# Mutations in a minibinder against a Dechloromonas OmpA-like protein

The starting design is a 92-residue minibinder that rests its helices 3 and 4 on a largely helical face of its target, an OmpA-like domain-containing protein from Dechloromonas. All structures and binding outcomes here come from computation, and none is measured.

Target sequence: MPVLCLLTACAGQPSIAPSAPDKKGKRPAAVQVDEGKPLSEAQVIAAVDDEKSIYFASGQTMVDEPGKQKLQLHAARLKENPKLQVRLVGYTDDRGSSSYNLLIAEQRVDAVFRLLRSYGVPARQLQRYALGGEKNSNNCTSPACLAKMRRVELIDKE

Starting design: MTKEEQLLRHFRAAERAYAEAGIEPVDGATRERLLRLLRRIAAEMPVEMGLQLLTLAQRRAYEDGDIDAAERLVSRMLREHRRARRRDRGAN

Computed backbone of the complex, before any changes:
Amino acid sequence: MPVLCLLTACAGQPSIAPSAPDKKGKRPAAVQVDEGKPLSEAQVIAAVDDEKSIYFASGQTMVDEPGKQKLQLHAARLKENPKLQVRLVGYTDDRGSSSYNLLIAEQRVDAVFRLLRSYGVPARQLQRYALGGEKNSNNCTSPACLAKMRRVELIDKE
Amino acid sequence: MTKEEQLLRHFRAAERAYAEAGIEPVDGATRERLLRLLRRIAAEMPVEMGLQLLTLAQRRAYEDGDIDAAERLVSRMLREHRRARRRDRGAN
């Protein structure tokens, strides 16, 4: 009697296997994230780099004391590395109109920029870029997730 | 008081504050460009948003020495404000 891979009969679950969405054959789901699916709130929170992020309360554009301490460390790092450039990227949660969110993001970026300048960082090492709520609007509803969205992110550039 | 008058009062107060801080005044051509931005803001935005935007524009010109950045900032914000208003009408 031909043994037709009876042990492989469990492979009959093609309907919702997480590994099916990938472009090239099967990979462990932990290795690649499907580009076509939105991130979960846990994935969004985990993707935020706390050390490179300055957080803001809803509607606020002033940097708090923990944020100032963090920026002082970054200012020291930038002054020690004169060729290093940093992009300051401003985000909001997606509450409110897009034009209001963009204005808030611009004010947050400006507040971080001015603090870094006051700590002695030359303007040539800093680039300002406001996005508002554009990037993170789809998957973030809990207070913990929204708090991660209200930030200015420091992104190192070569 | 009109929006333009409120924005002008804010503009002149900022000029005095920069002078008191020892920051060099902008030249006449730059000042005229800032005043044109002020009038565009007054025409298109609620006064509360307009005051915030004018503050940022004056910072670009006085603190960064970059009137072109001030104009780019204002133009981007006015475009986004117009888009947001259209979305509100179209969402009904």
């Amino acid at each position: 009697m031909p043994v037709l891979c009876l042990l492989t009969a469990c492979a009959g679950q093609p309907s919702i296997a997480p590994s099916a969405p990938d472009k090239k054959g099967k990979r462990p789901a932990a290795v690649q994230v499907d580009e076509g699916k939105p991130l979960s709130e846990a994935q969004v929170i985990a993707a935020v780099d706390d050390e490179k992020s300055i957080y803001f309360a809803s509607g606020q554009t002033m940097v708090d004391e923990p944020g100032k301490q963090k920026l002082q460390l970054h200012a020291a790092r930038l002054k020690e590395n004169p060729k290093l450039q940093v992009r300051l990227v401003g985000y909001t949660d997606d509450r409110g109109s897009s034009s209001y969110n963009l204005l808030i993001a611009e004010q947050r970026v400006d507040a971080v920029f001015r603090l870094l300048r006051s700590y002695g960082v030359p303007a040539r090492q800093l680039q300002r870029y406001a996005l508002g709520g554009e990037k993170n609007s789809n998957n973030c509803t809990s207070p913990a997730c929204l708090a991660k969205m209200r930030r200015v992110e420091l992104i190192d550039k070569e | 008081m009109t929006k333009e008058e409120q924005l002008l009062r804010h503009f002149r107060a900022a000029e005095r504050a920069y002078a008191e801080a020892g920051i060099e005044p902008v030249d006449g051509a730059t000042r005229e460009r800032l005043l044109r931005l002020l009038r565009r803001i007054a025409a298109e935005m609620p006064v509360e948003m307009g005051l915030q935007l004018l503050t940022l524009a004056q910072r670009r010109a006085y603190e960064d020495g970059d009137i072109d950045a001030a104009e780019r900032l204002v133009s981007r914000m006015l475009r986004e404000h117009r888009r947001a208003r259209r979305r509100d009408r179209g969402a009904n």

The binder's M49, Q52 and M77 gather around the target's L103. Farther along helix 3, charged side chains face the target's E106, D110, R114 and R128, while helix 4 runs past its L102, S99 and S98. Each mutant is compared with the parent, the best design up to that point.

## The middle of helix 3

R60W replaces a binder arginine that forms salt bridges with the target's E106 and D110 and lies against the like-charged R128. If this mutation goes ahead, the parent is predicted to be by far the better binder. The mutant has no reliable pose, probably because a bulky, neutral ring cannot pair with the two carboxylates.

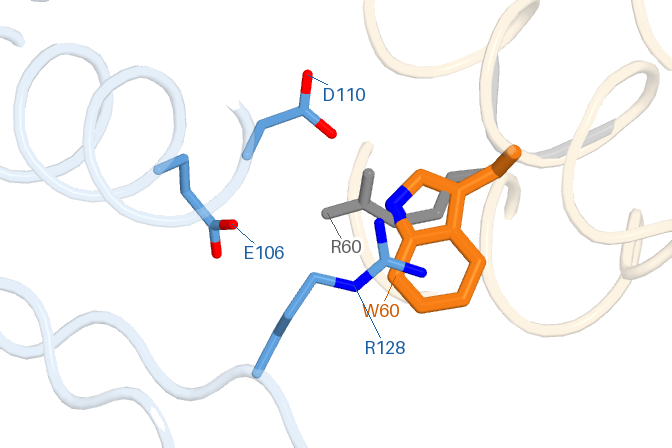
R60W overlaid on the parent's pose near target E106, D110 and R128, with the old side chain in gray, the new one in orange and target residues in blue. In every panel, a dashed line is a polar contact in that particular model; some don't hold up in repeat predictions, and the text doesn't count them.

L56M changes a leucine that sits against the target's Q107 and D110. Predicted binding goes down sharply. The methionine touches E106 and Q107 but no longer D110, suggesting that an unbranched chain fills this space less well.

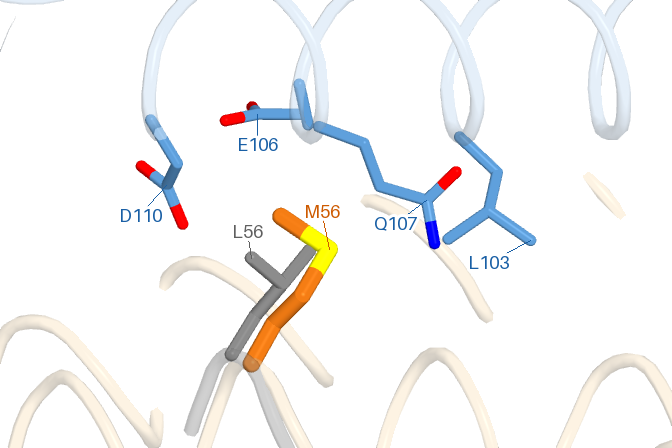
L56M with target L103, E106, Q107 and D110.

L56F puts an aromatic ring in the same place, beside Q107 and D110. The computed outcome against the parent is a large loss. No dependable pose emerges, and the ring may be too broad to fit against the target helix.

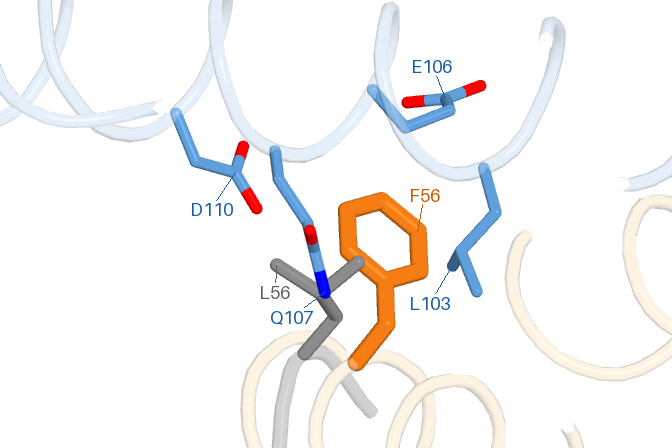
L56F with target L103, E106, Q107 and D110.

## The polar edges of the site

R76W alters a helix 4 arginine that contacts the target's L102, pairs with E106 and hydrogen-bonds to the backbone of A130. It is expected to impair binding. Tryptophan keeps only the L102 contact, and the binder's E80 also loses touch with S98 and S99. Nonpolar bulk appears to be a poor substitute for the arginine's two polar links.

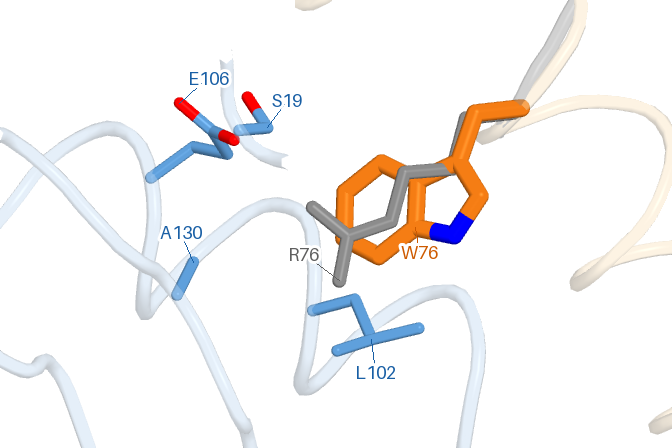
R76W with target S19, L102, E106 and A130, the parent overlaid on the mutant's pose.

D64L removes the helix 3 aspartate that pairs with the target's R128. With this mutation, the parent is predicted to remain much the stronger binder. The mutant cannot be placed with confidence, plausibly because R128 loses a countercharge while the binder's positive R60 remains nearby.

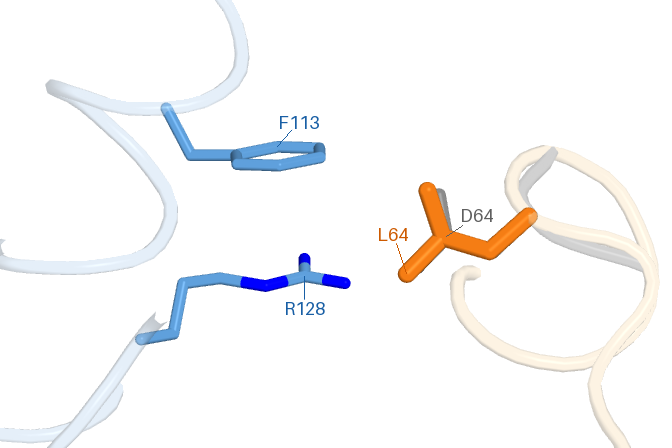
D64L overlaid on the parent's pose near target F113 and R128.

E80D shortens a helix 4 glutamate that hydrogen-bonds to the target's S98 and rests against S98, S99 and L102. Modelled binding falls steeply, and no credible pose is found. Aspartate holds its charge closer to the backbone and favors helices less, either of which could matter.

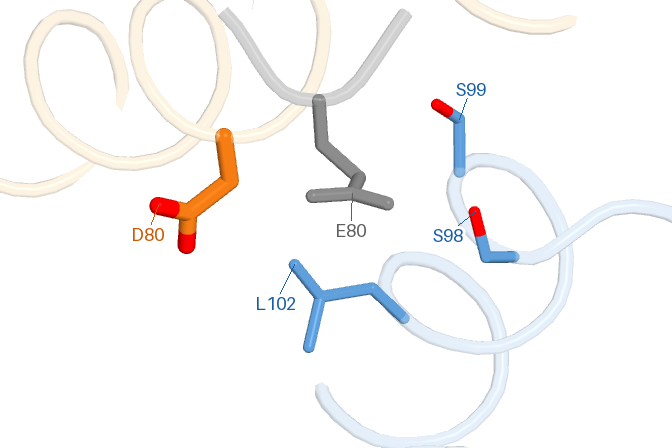
E80D with target S98, S99 and L102.

E80R reverses the charge facing S98, S99 and L102. The predicted result is a heavy loss. The pose is again uncertain, and a long cationic side chain may crowd this edge or repel the binder's own R76, a helical turn away.

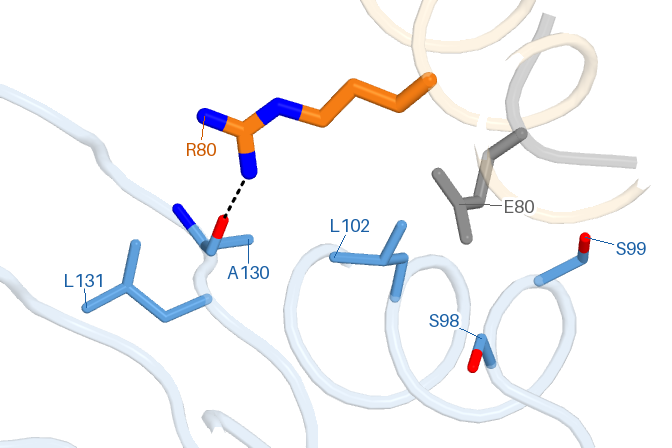
E80R with target S98, S99, L102, A130 and L131.

## Helix 3 and helix 4 along the target helix

R59G removes a binder side chain that forms a salt bridge with the target's D110 but also presses against the like-charged R114. It is predicted to improve binding. Glycine only grazes R114, so relief from repulsion or crowding seems to outweigh the lost bridge, especially as R60 still pairs with D110. The R59G mutant becomes the parent.

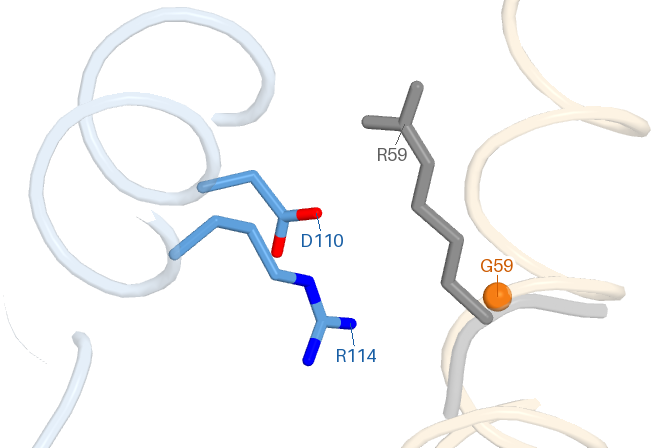
R59G with target D110 and R114.

E80K, made in this new parent, replaces the glutamate contacting S98, S99 and L102 with lysine. The parent is expected to bind far better than the mutant, which has no trustworthy pose. As with arginine, a long, positive side chain seems ill suited here.

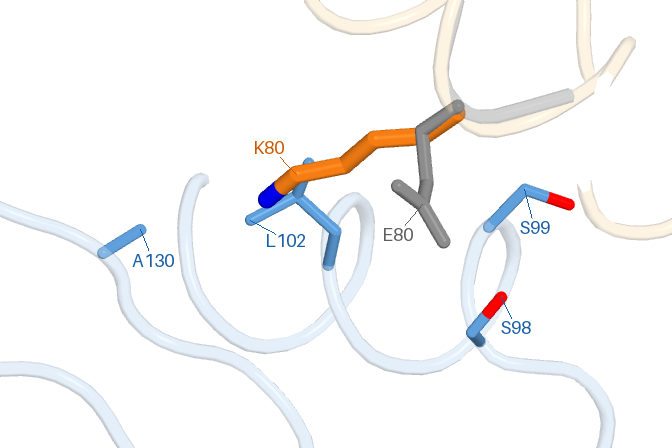
E80K overlaid on the parent's pose near target S98, S99, L102 and A130.

L56F returns, now alongside G59, again replacing the leucine on Q107 and D110. Computed binding drops a long way, and the pose is unresolved. Any room freed at position 59 apparently does not accommodate the ring.

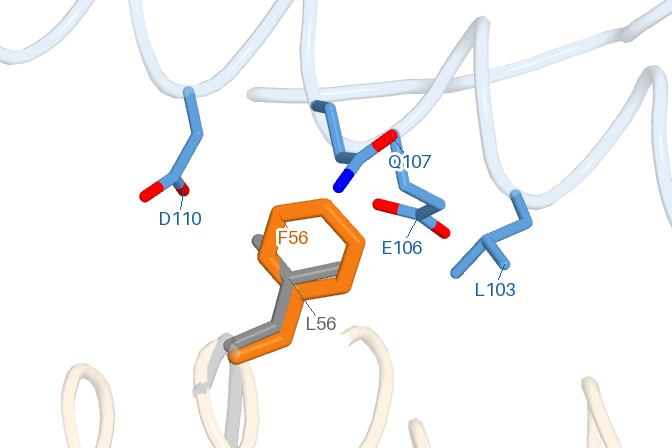
L56F overlaid on the parent's pose near target L103, E106, Q107 and D110.

R60F exchanges the arginine that bridges E106 and D110, and that in this parent lies near both R114 and R128, for phenylalanine. The predicted outcome is a large loss, with no convincing pose. Unlike R59, this arginine pairs with two acids, which likely more than offsets its positive neighbors.

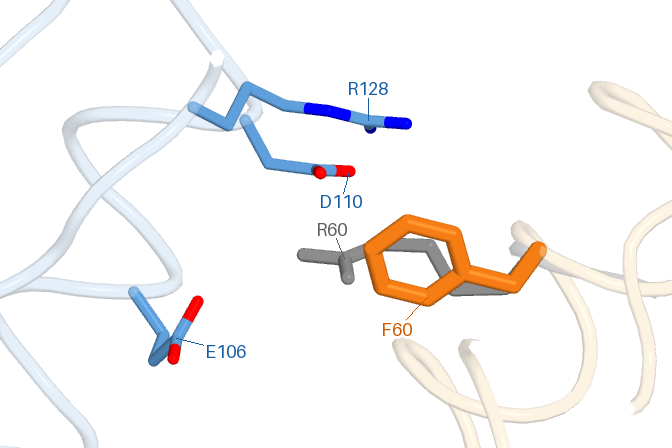
R60F overlaid on the parent's pose near target E106, D110 and R128.

L56H offers Q107 and D110 a polar ring in place of leucine. It is predicted to impair binding severely, and the mutant finds no settled position. Taken with methionine and phenylalanine, this suggests a need for leucine's compact, branched shape, even beside polar target residues.

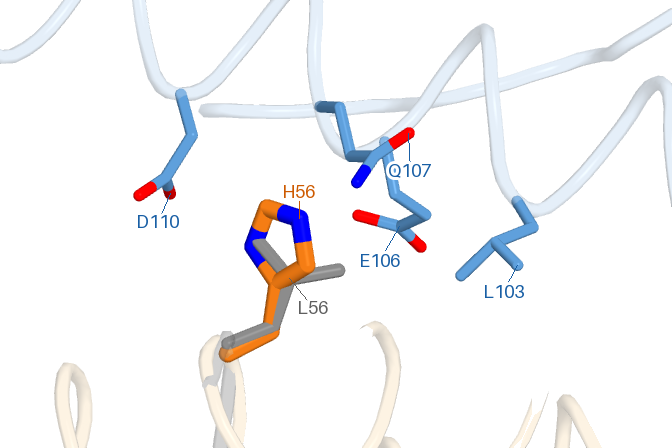
L56H overlaid on the parent's pose near target L103, E106, Q107 and D110.

E80A trims the side chain on S98, S99 and L102 to a methyl group. This mutant is predicted to roughly match the parent, which is retained. Alanine touches only S99, so the hydrogen bond to S98 appears dispensable. The losses with aspartate, arginine and lysine therefore more likely reflect what those residues introduce.

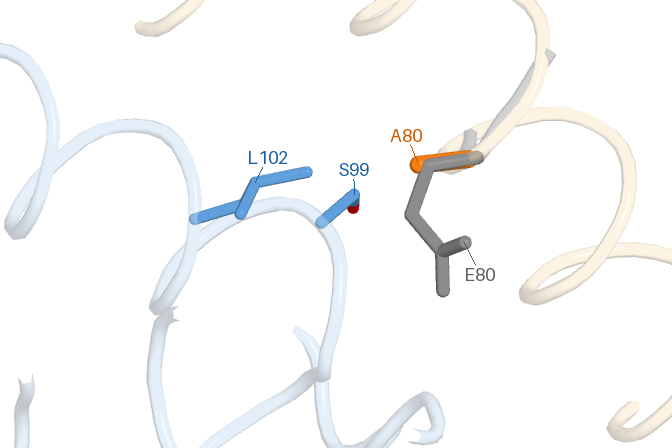
E80A with target S99 and L102, the parent overlaid on the mutant's pose.

## The hydrophobic patch

L53R replaces a helix 3 leucine that, in the parent, contacts the target's L103. Predicted binding goes down greatly. No firm pose is obtained, consistent with the cost of burying a charge against a nonpolar surface.

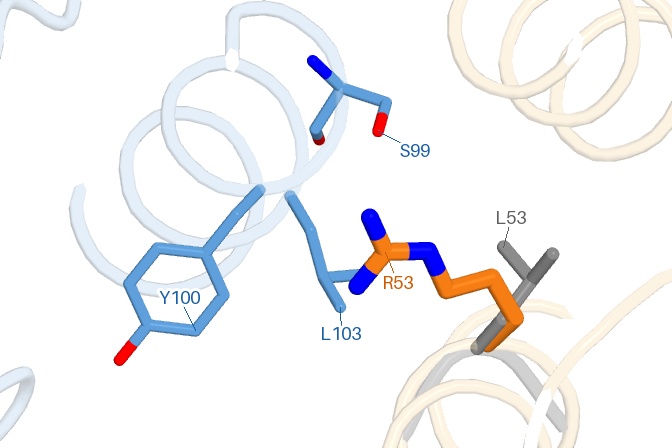
L53R overlaid on the parent's pose near target S99, Y100 and L103.

M77L changes the helix 4 methionine lying on the target's L102 and L103. The computed outcome, relative to the parent, is a gain. Leucine keeps both contacts and, being less flexible, may give up less freedom on binding. The target's R114 also loses its closeness to the binder's R60, its packing with E63 and a salt bridge with D64, so the cause may not be purely local. M77L joins R59G in the parent.

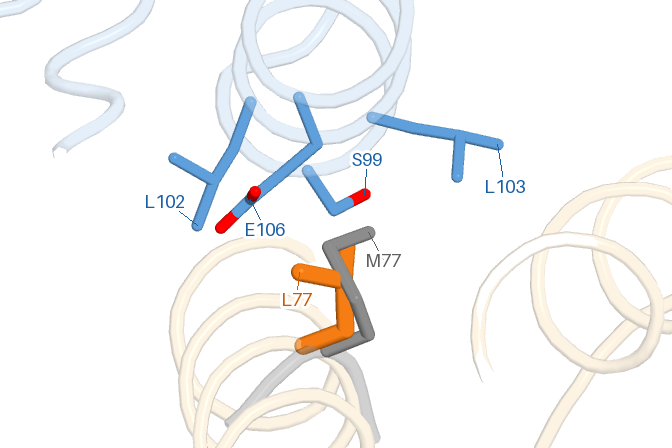
M77L with target S99, L102, L103 and E106.

## Helix 2 and the charged end of helix 3

A29P changes an alanine in the binder's helix 2 that has no lasting contact with the target. It is expected to improve binding. Proline likewise makes no stable contact, although the binder's L56 now also reaches the target's E106. The contacts do not clearly explain the gain, which might come from a stiffer backbone. A29P is carried forward.

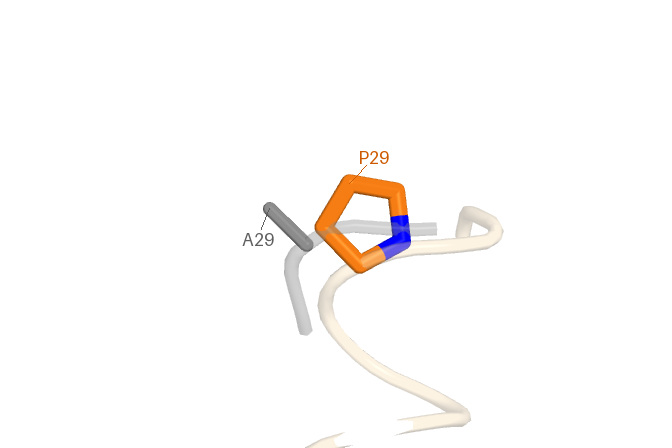
A29P, with no target residue close enough to be drawn.

E63R reverses the charge of a binder glutamate that lies against the target's R114 and forms a salt bridge with it. The parent is predicted to outperform this mutant by a wide margin. No reliable pose remains, probably because an attraction to R114 becomes a repulsion.

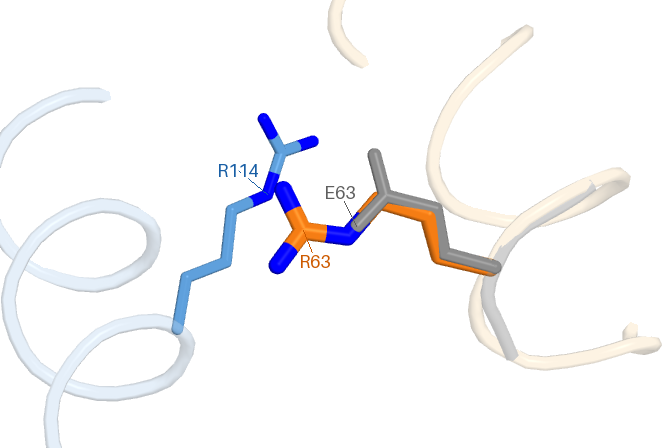
E63R overlaid on the parent's pose near target R114.

## What the target favors

The best design carries A29P, R59G and M77L. It is predicted to bind far better than the starting design, and its interface is modelled with confidence.

Final design: MTKEEQLLRHFRAAERAYAEAGIEPVDGPTRERLLRLLRRIAAEMPVEMGLQLLTLAQGRAYEDGDIDAAERLVSRLLREHRRARRRDRGAN

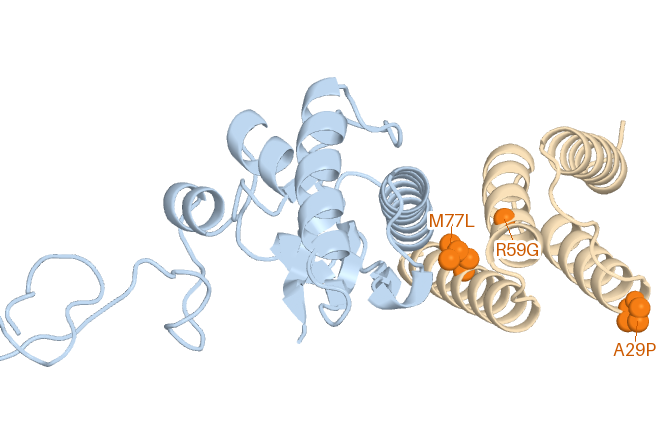
The whole final complex, with the target in pale blue, the binder in pale orange and side chains that differ from the start as orange spheres.

The predictions favor a nonpolar cover for the target's L102 and L103, supplied by the binder's M49, L53 and L77. Leucine is preferred to methionine at 77, and to methionine, phenylalanine or histidine at 56, where it meets E106, Q107 and D110. The binder's Q52 adds a hydrogen bond to Q107, though neither it nor M49 is tested by mutation.

Around this center, the predictions favor complementary charges. The binder's R60 pairs with the target's E106 and D110, and R76 with E106 and the A130 backbone. Its acidic E63 and D64 answer the target's R114 and R128. Near the target's S98 and S99, binder position 80 accepts glutamate or alanine, and away from the interface proline is favored over alanine at 29.

The modelled results argue against aromatic rings at binder positions 56, 60 and 76, leucine at 64, and aspartate, lysine or arginine at 80. They also disfavor arginine at 53, next to the target's L103, and at 59 or 63, where it faces the target's own R114.